Mutations of a minibinder against a bacterial MBL fold metallo-hydrolase

The target was a bacterial metallo-hydrolase with the metallo-β-lactamase (MBL) fold, possibly one domain of a larger protein. Its binding site consisted mostly of loops, with short stretches of helix.

Target sequence: MLNIKAFQFNMFGVNTYVVWDPVTLDAAIIDPGMINRSEEAVLDSFVEKEKLNVTQLVNTHMHVDHTFGVPHIRNRYGIELKASPDDTFLGRQAPAQARMFGLDASNVEPVEANVALSDGDHITVGSEEAIVLGVPGHSPGSLVLYFPQSAFVITGDVLFEGSIGRTDLVAGNHQQLIDGIKRKLLSLPDNTKVYPGHGSPTTIGAEKKSNPYLR

Starting binder, 70 residues: MTPLEEFQEAIRAYYKQERERRRQYRADIERRAGDPEVVEEIMERFVRETPERRRFQDARFEAMRERVQQ

The two are predicted to dock like this:
């Protein structure tokens, strides 16, 4: 069974996840949102304290709040970003996105999907594999990471407790997102734990029952 | 606080309020689970209000962002 820890970073409250095998200590970092050295130190200290071997860097999508920390992780741990190339235009716009939120854009590097992921791909973390599922609509390259053996899914900004990703940003599509959630996520076992890009965990079963966008 | 710090704090507060709003929505659904017509009304209101709240906050953030750039 893999372990998972969420760190809430930046002013958007992004959940950055560290997923690791407690036996092999191989780890994945998902959606690194650290915006400054203090937040970088929090993540790096955890990795050092737990003796993790960081082998994967993955983004669910490339809105800027999920990518602030990508250059740090690439440089610190010597690994490349895995993400959908369908969001490359967003990653390239990271400085412009940061400027829209009043940040100094000269301190924000553009990011790219150095290793392409698509629907149906697999990502190894220690003794387990995540199944990559494409669920566009919040962004065109939105991915979820399903870990069937550990019974959890990292959903980025696709599915939240009681909500779904906004679709009114560039290249968003509301009906596409709804249809993708119903087909790809609500078909998972009800006890599958959902780890979203913002906010508290939930389960597939809870969202089937009471998510107001999925009725 | 500087204008930048005020803007960043306003962003944090909004996202915190939205998380609390979702938690309260879930609690309301659980409390009223025995009345499907009330549950439907709660769901419809939550969905209707979300874009209104976003538009209000987007306008507020735009005004704050402009002060940061001055």

On the target, Met11, Phe12 and Phe101 formed a hydrophobic patch beside the backbone running from Arg99 to Gly102. Pro212 and Tyr213 offered another nonpolar surface, while Glu161, Arg166, Asp168, Glu207 and Arg215 supplied charge. The binder met this site with two helices.

All structures and effects on binding described here came from modeling, and none was tested by experiment. Each mutant was made from, and compared with, the best design so far, called the template.

1. R26F was predicted to destabilize the complex severely. In the binder's first helix, Arg26 had formed salt bridges with target Glu161 and Glu207 and a hydrogen bond with Ser210. Phenylalanine can do neither, which probably explained why the mutant could not be placed reliably on the target.

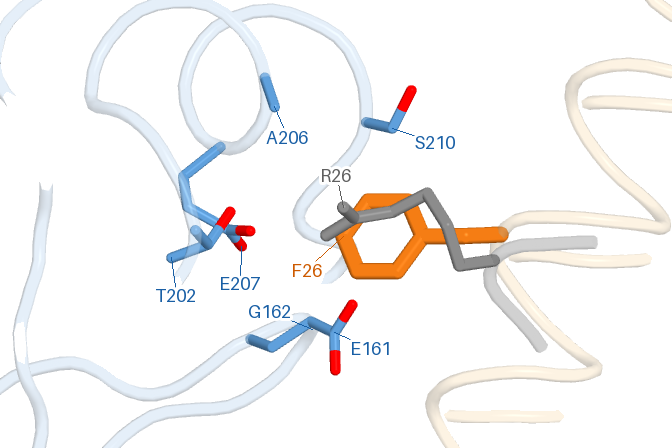
R26F beside target Glu161, Glu207 and Ser210, with the old side chain in gray, the new one in orange and target residues in blue. Only one of the repeated predictions is pictured each time, with dashes for its possible hydrogen bonds; the text counts only contacts that most of the models share.

2. Q57Y was superior by the score and became the template. Neither glutamine nor tyrosine at this second-helix position kept a consistent contact with the target, so the contacts did not explain the gain.

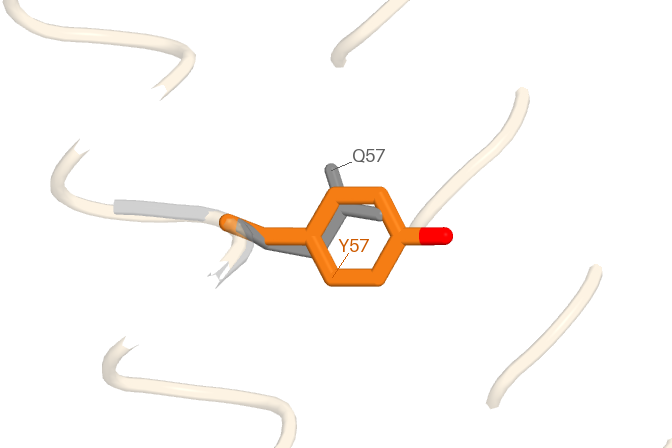
Q57Y, with no target residue near enough to be drawn.

3. With Y15G, the design was inferior by the score. Tyr15 of the first helix had rested against target Phe12 and His198, whereas glycine made no lasting contact. Binder Ile11 also lost touch with target Phe101, as did binder Arg22 with target Ser163. Removing the ring, and perhaps loosening the helix with glycine, appeared to disturb packing beyond the mutated position.

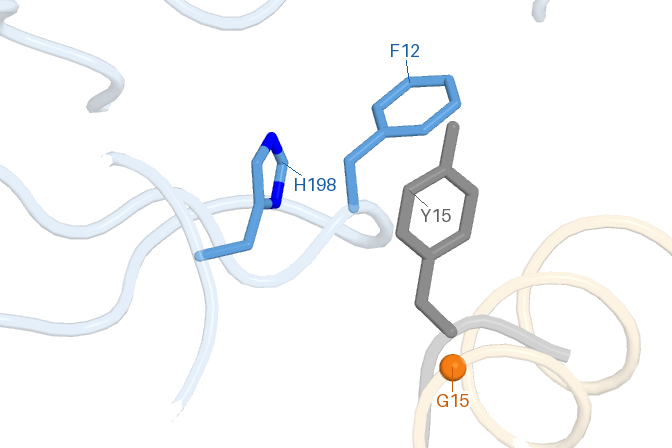
Y15G with target Phe12 and His198.

4. I11M proved far inferior by the score. The first helix's Ile11 had nestled among target Met11, Phe12 and Phe101, and with methionine no dependable binding arrangement emerged. Both side chains are hydrophobic, so the patch seemed to need isoleucine's compact, branched shape as well.

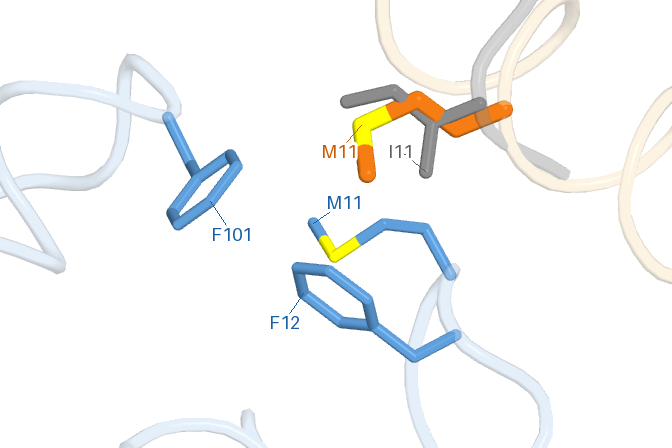
I11M on the binder, with the target's Met11, Phe12 and Phe101.

5. A large destabilization was also predicted for I11F. The packing of binder Ile11 against the same patch gave way to an uncertain placement of the whole binder. A rigid aromatic ring may have been too bulky for the space.

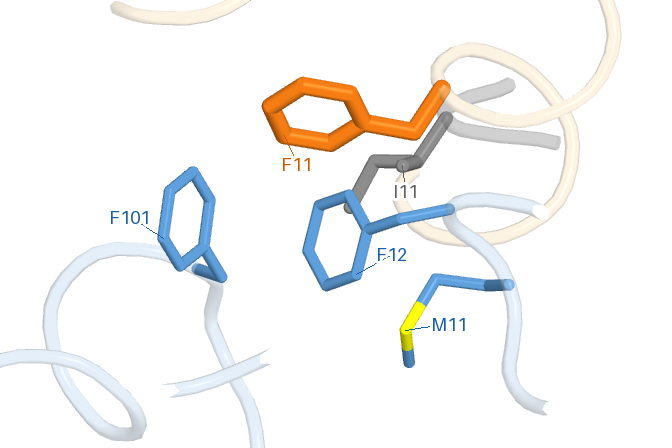
I11F among target Met11, Phe12 and Phe101.

6. The V47I mutant was far inferior by the score. In the second helix, isoleucine lay against target Pro212 and Tyr213 just as valine had, but binder Thr50 lost its hydrogen bond to Tyr213. The extra carbon may have upset a close fit, although the contact changes were modest for so large a drop.

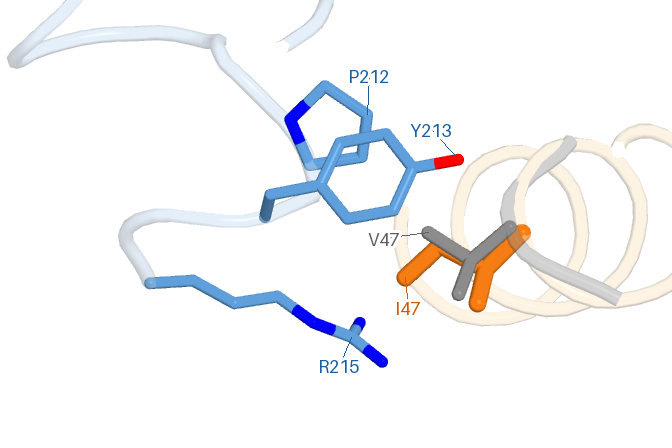
V47I near target Pro212, Tyr213 and Arg215.

7. Y25N was predicted to stabilize the complex and was carried forward with Q57Y. Tyr25, in the first helix, had hydrogen-bonded to the backbone of target Ser210 and leaned on Pro212, while asparagine only grazed Pro212. These reduced contacts did not account for the improvement, but they suggested that the ring was dispensable.

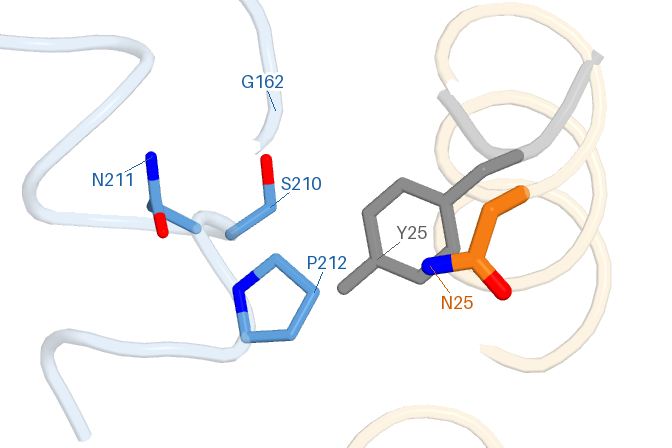
Y25N with target Gly162, Ser210, Asn211 and Pro212.

8. By the score, M43V was inferior to the new template. Met43 had reached from the second helix across target Ser210, Pro212 and Arg215, and the shorter valine met only Pro212. Binder Arg26 gained a salt bridge to target Glu161 relative to this template, apparently too little to offset the lost packing.

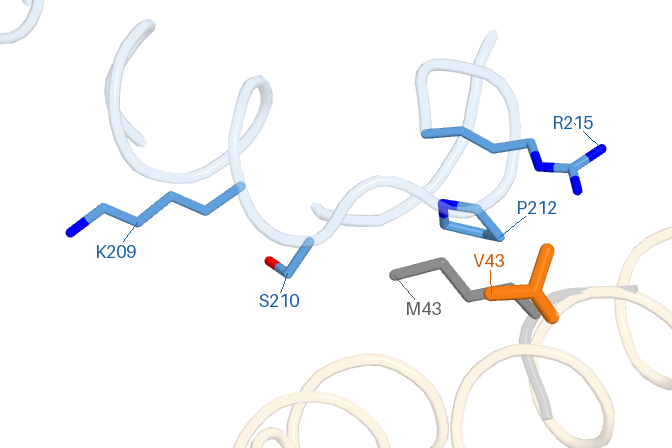
M43V facing target Ser210, Pro212 and Arg215.

9. Modeling predicted that N25D would destabilize the complex. The light touch of binder Asn25 on target Pro212 disappeared, and the binder adopted a different pose. Because aspartate is about the size of asparagine, its negative charge was the likely cause, possibly through repulsion from the site's glutamates.

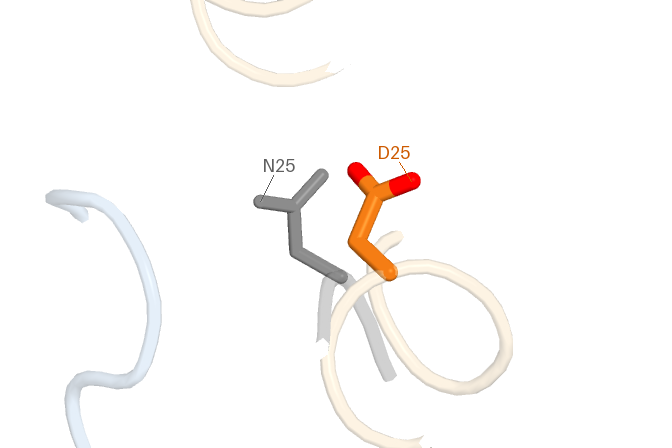
N25D, with the old binder laid onto the new pose and no target residue close enough to draw.

10. E40S came out far inferior by the score. Glu40 of the second helix had lain against target Arg215 and formed a salt bridge with it. Serine is short and uncharged, and the lack of a credible pose for the mutant suggested that this pairing helped position the binder.

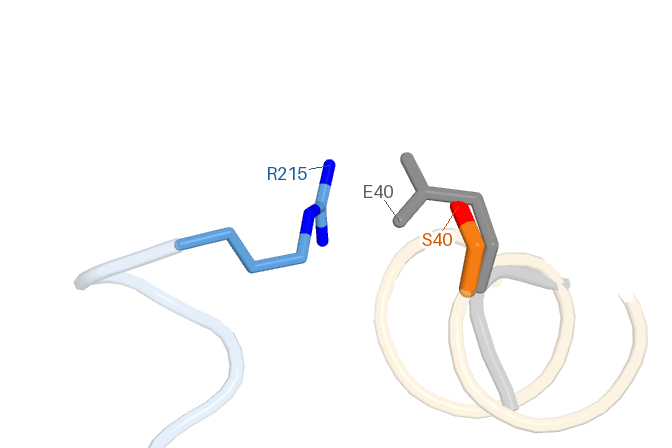
E40S laid onto the template's pose, with target Arg215.

11. For M43W, the prediction was a strongly destabilized complex. Binder Met43 had fitted along target Ser210, Pro212 and Arg215, but tryptophan left the binder without a well-defined placement. Its broad, rigid ring presumably could not follow the surface as a flexible chain did.

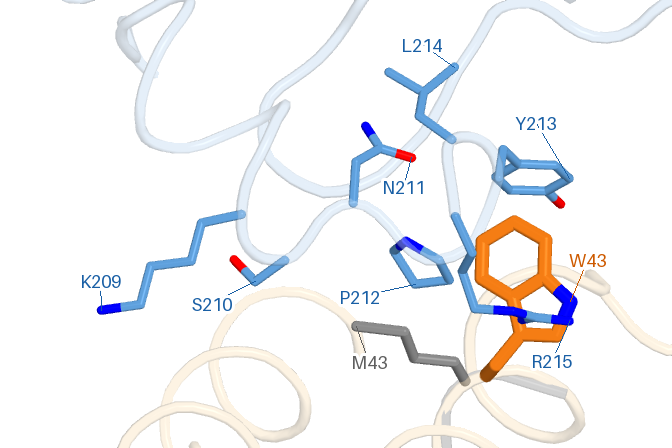
M43W laid onto the template's pose, with target residues Lys209 through Arg215.

12. Q8T was inferior by the score. In the first helix, Gln8 had touched target Met11 and hydrogen-bonded to the backbone of Phe101. Threonine kept the Met11 contact but was probably too short for the bond. Nearby, binder Leu4 moved from target Gly102 to Phe101, and binder Phe7 picked up target Met100.

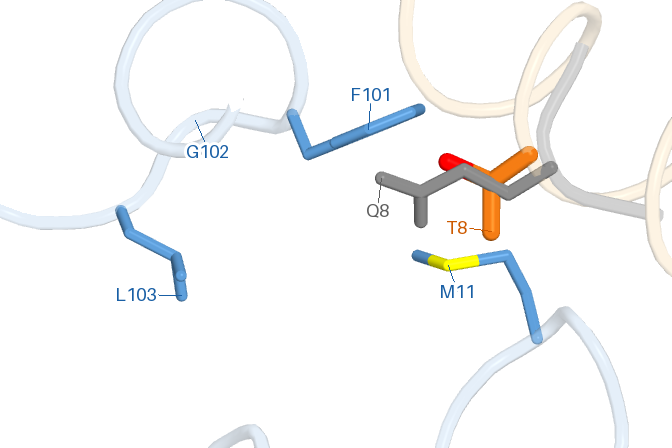
Q8T with target Met11, Phe101, Gly102 and Leu103.

13. R12S left the score essentially unchanged, and the template was kept. Arg12 of the first helix had packed against target Met11, which serine scarcely reached. That contact therefore seemed to contribute little.

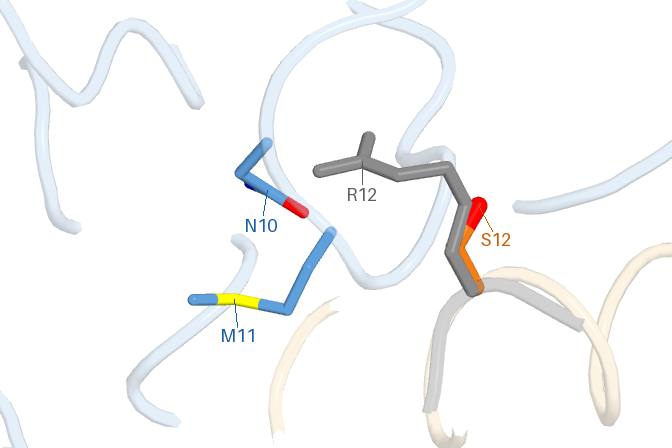
R12S beside target Asn10 and Met11.

14. I11Y was predicted to destabilize the complex greatly. Tyrosine retained isoleucine's contacts with target Phe12 and Phe101 but lost Met11, and the binder shifted. Binder Leu4, Tyr15 and Arg19 parted from target Gly102, His198 and Gly199, respectively. As with methionine and phenylalanine, a longer side chain appeared to keep the first helix from seating properly.

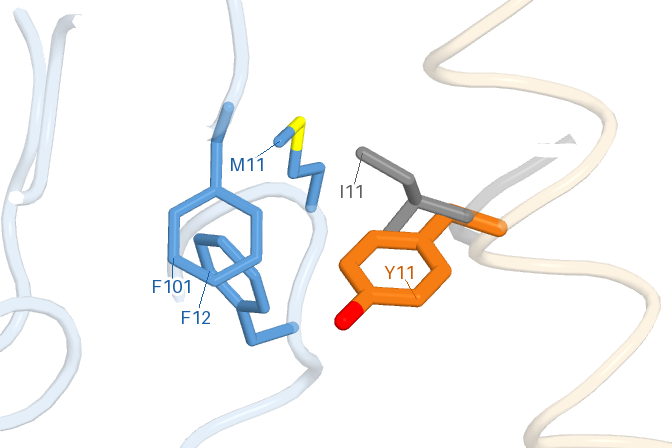
I11Y with target Met11, Phe12 and Phe101.

15. The R65N mutant was superior by the score and became the template, retaining Q57Y and Y25N. Near the end of the second helix, Arg65 had lain against target Met100 and hydrogen-bonded to its backbone. Asparagine bonded to the backbone of target Arg99, Met100 and Gly102, and binder Val68 came into contact with Gly102. A short amide, able both to donate and to accept hydrogen bonds, plausibly let the helix settle closer.

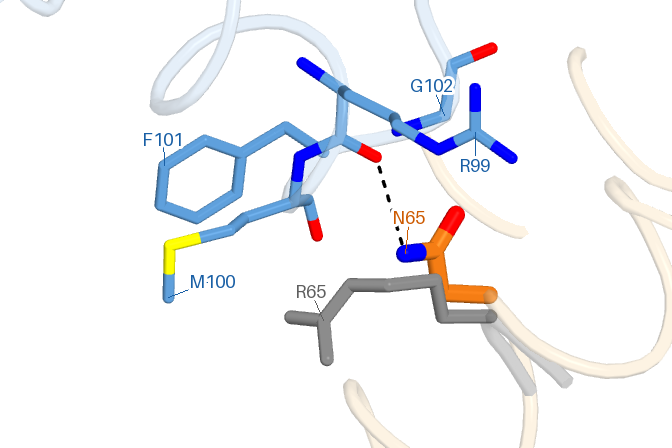
R65N alongside target Arg99, Met100, Phe101 and Gly102.

16. E40L was far inferior by the score. The salt bridge from binder Glu40 to target Arg215 was removed, and no reliable pose remained. Leucine's bulk served no better than serine's small polar group, pointing to negative charge as the feature that mattered.

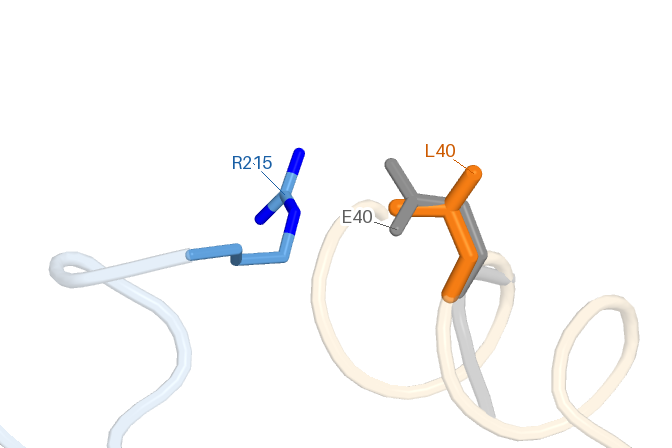
E40L laid onto the template's pose, beside target Arg215.

17. Severe destabilization was predicted for M43A. Alanine lacks the reach with which binder Met43 had covered target Ser210, Pro212 and Arg215, and the binder's position became uncertain. Together with valine and tryptophan, it suggested a need for a long but slender side chain.

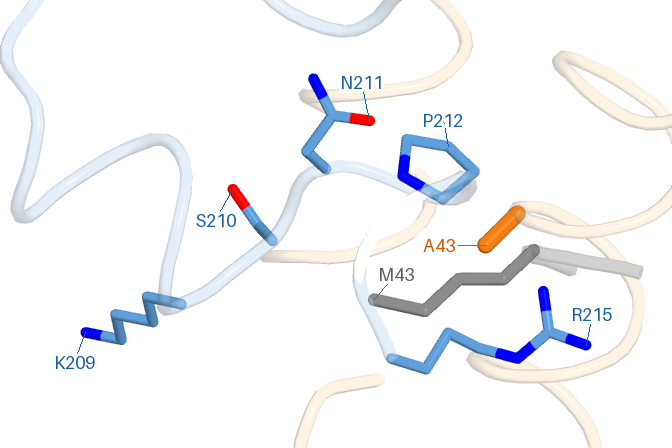
M43A laid onto the template's pose, with target Ser210, Pro212 and Arg215.

18. N65W was inferior to the template by the score. Tryptophan lay against target Arg99, Met100 and Gly102 without asparagine's backbone hydrogen bonds, and binder Phe7 and Val68 both lost contact with Gly102. Bulk seemed a poor substitute for polar complementarity here.

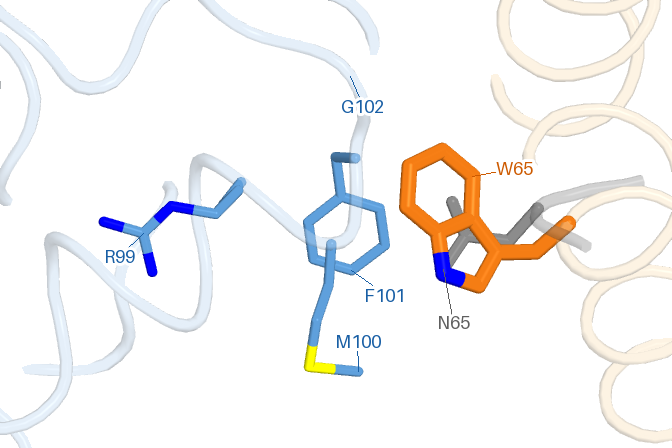
N65W with target Arg99, Met100, Phe101 and Gly102.

The best design was mutant 15, which combined Y25N, Q57Y and R65N. It was far superior to the starting binder by the score, and its interface was predicted with confidence.

Final binder: MTPLEEFQEAIRAYYKQERERRRQNRADIERRAGDPEVVEEIMERFVRETPERRRFYDARFEAMNERVQQ

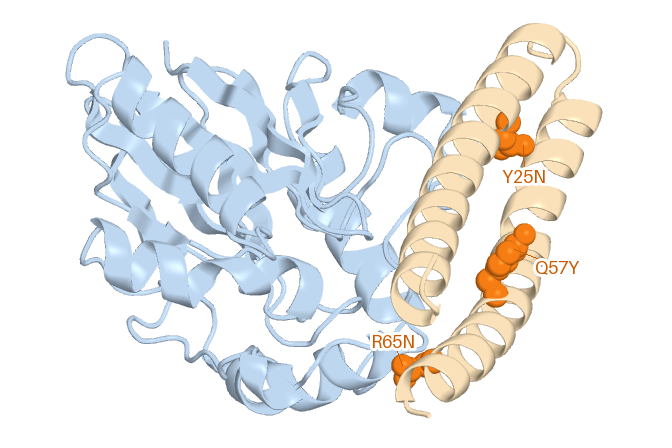
The final complex, with the target in pale blue, the binder in pale orange and the side chains changed by Y25N, Q57Y and R65N as orange spheres.

Overall, the predictions favored closely sized hydrophobic side chains on the binder: compact Ile11 against target Met11, Phe12 and Phe101, aromatic Tyr15 against target Phe12 and His198, and flexible Met43 with small Val47 around target Pro212. They also favored complementary charges, with binder Arg26 facing target Glu207 and binder Glu40 facing target Arg215. Along the target backbone from Arg99 to Gly102, the preferred partners were amides, the binder's Gln8 and Asn65. Binder Asn25 and Tyr57 were favored for reasons the contacts left unclear, while position 12 tolerated serine. The changes to avoid in the binder, by these predictions, were longer side chains at 11 or 47, shorter or bulkier ones at 43, loss of the ring at 15, loss of charge at 26 or 40, threonine at 8, aspartate at 25 and tryptophan at 65.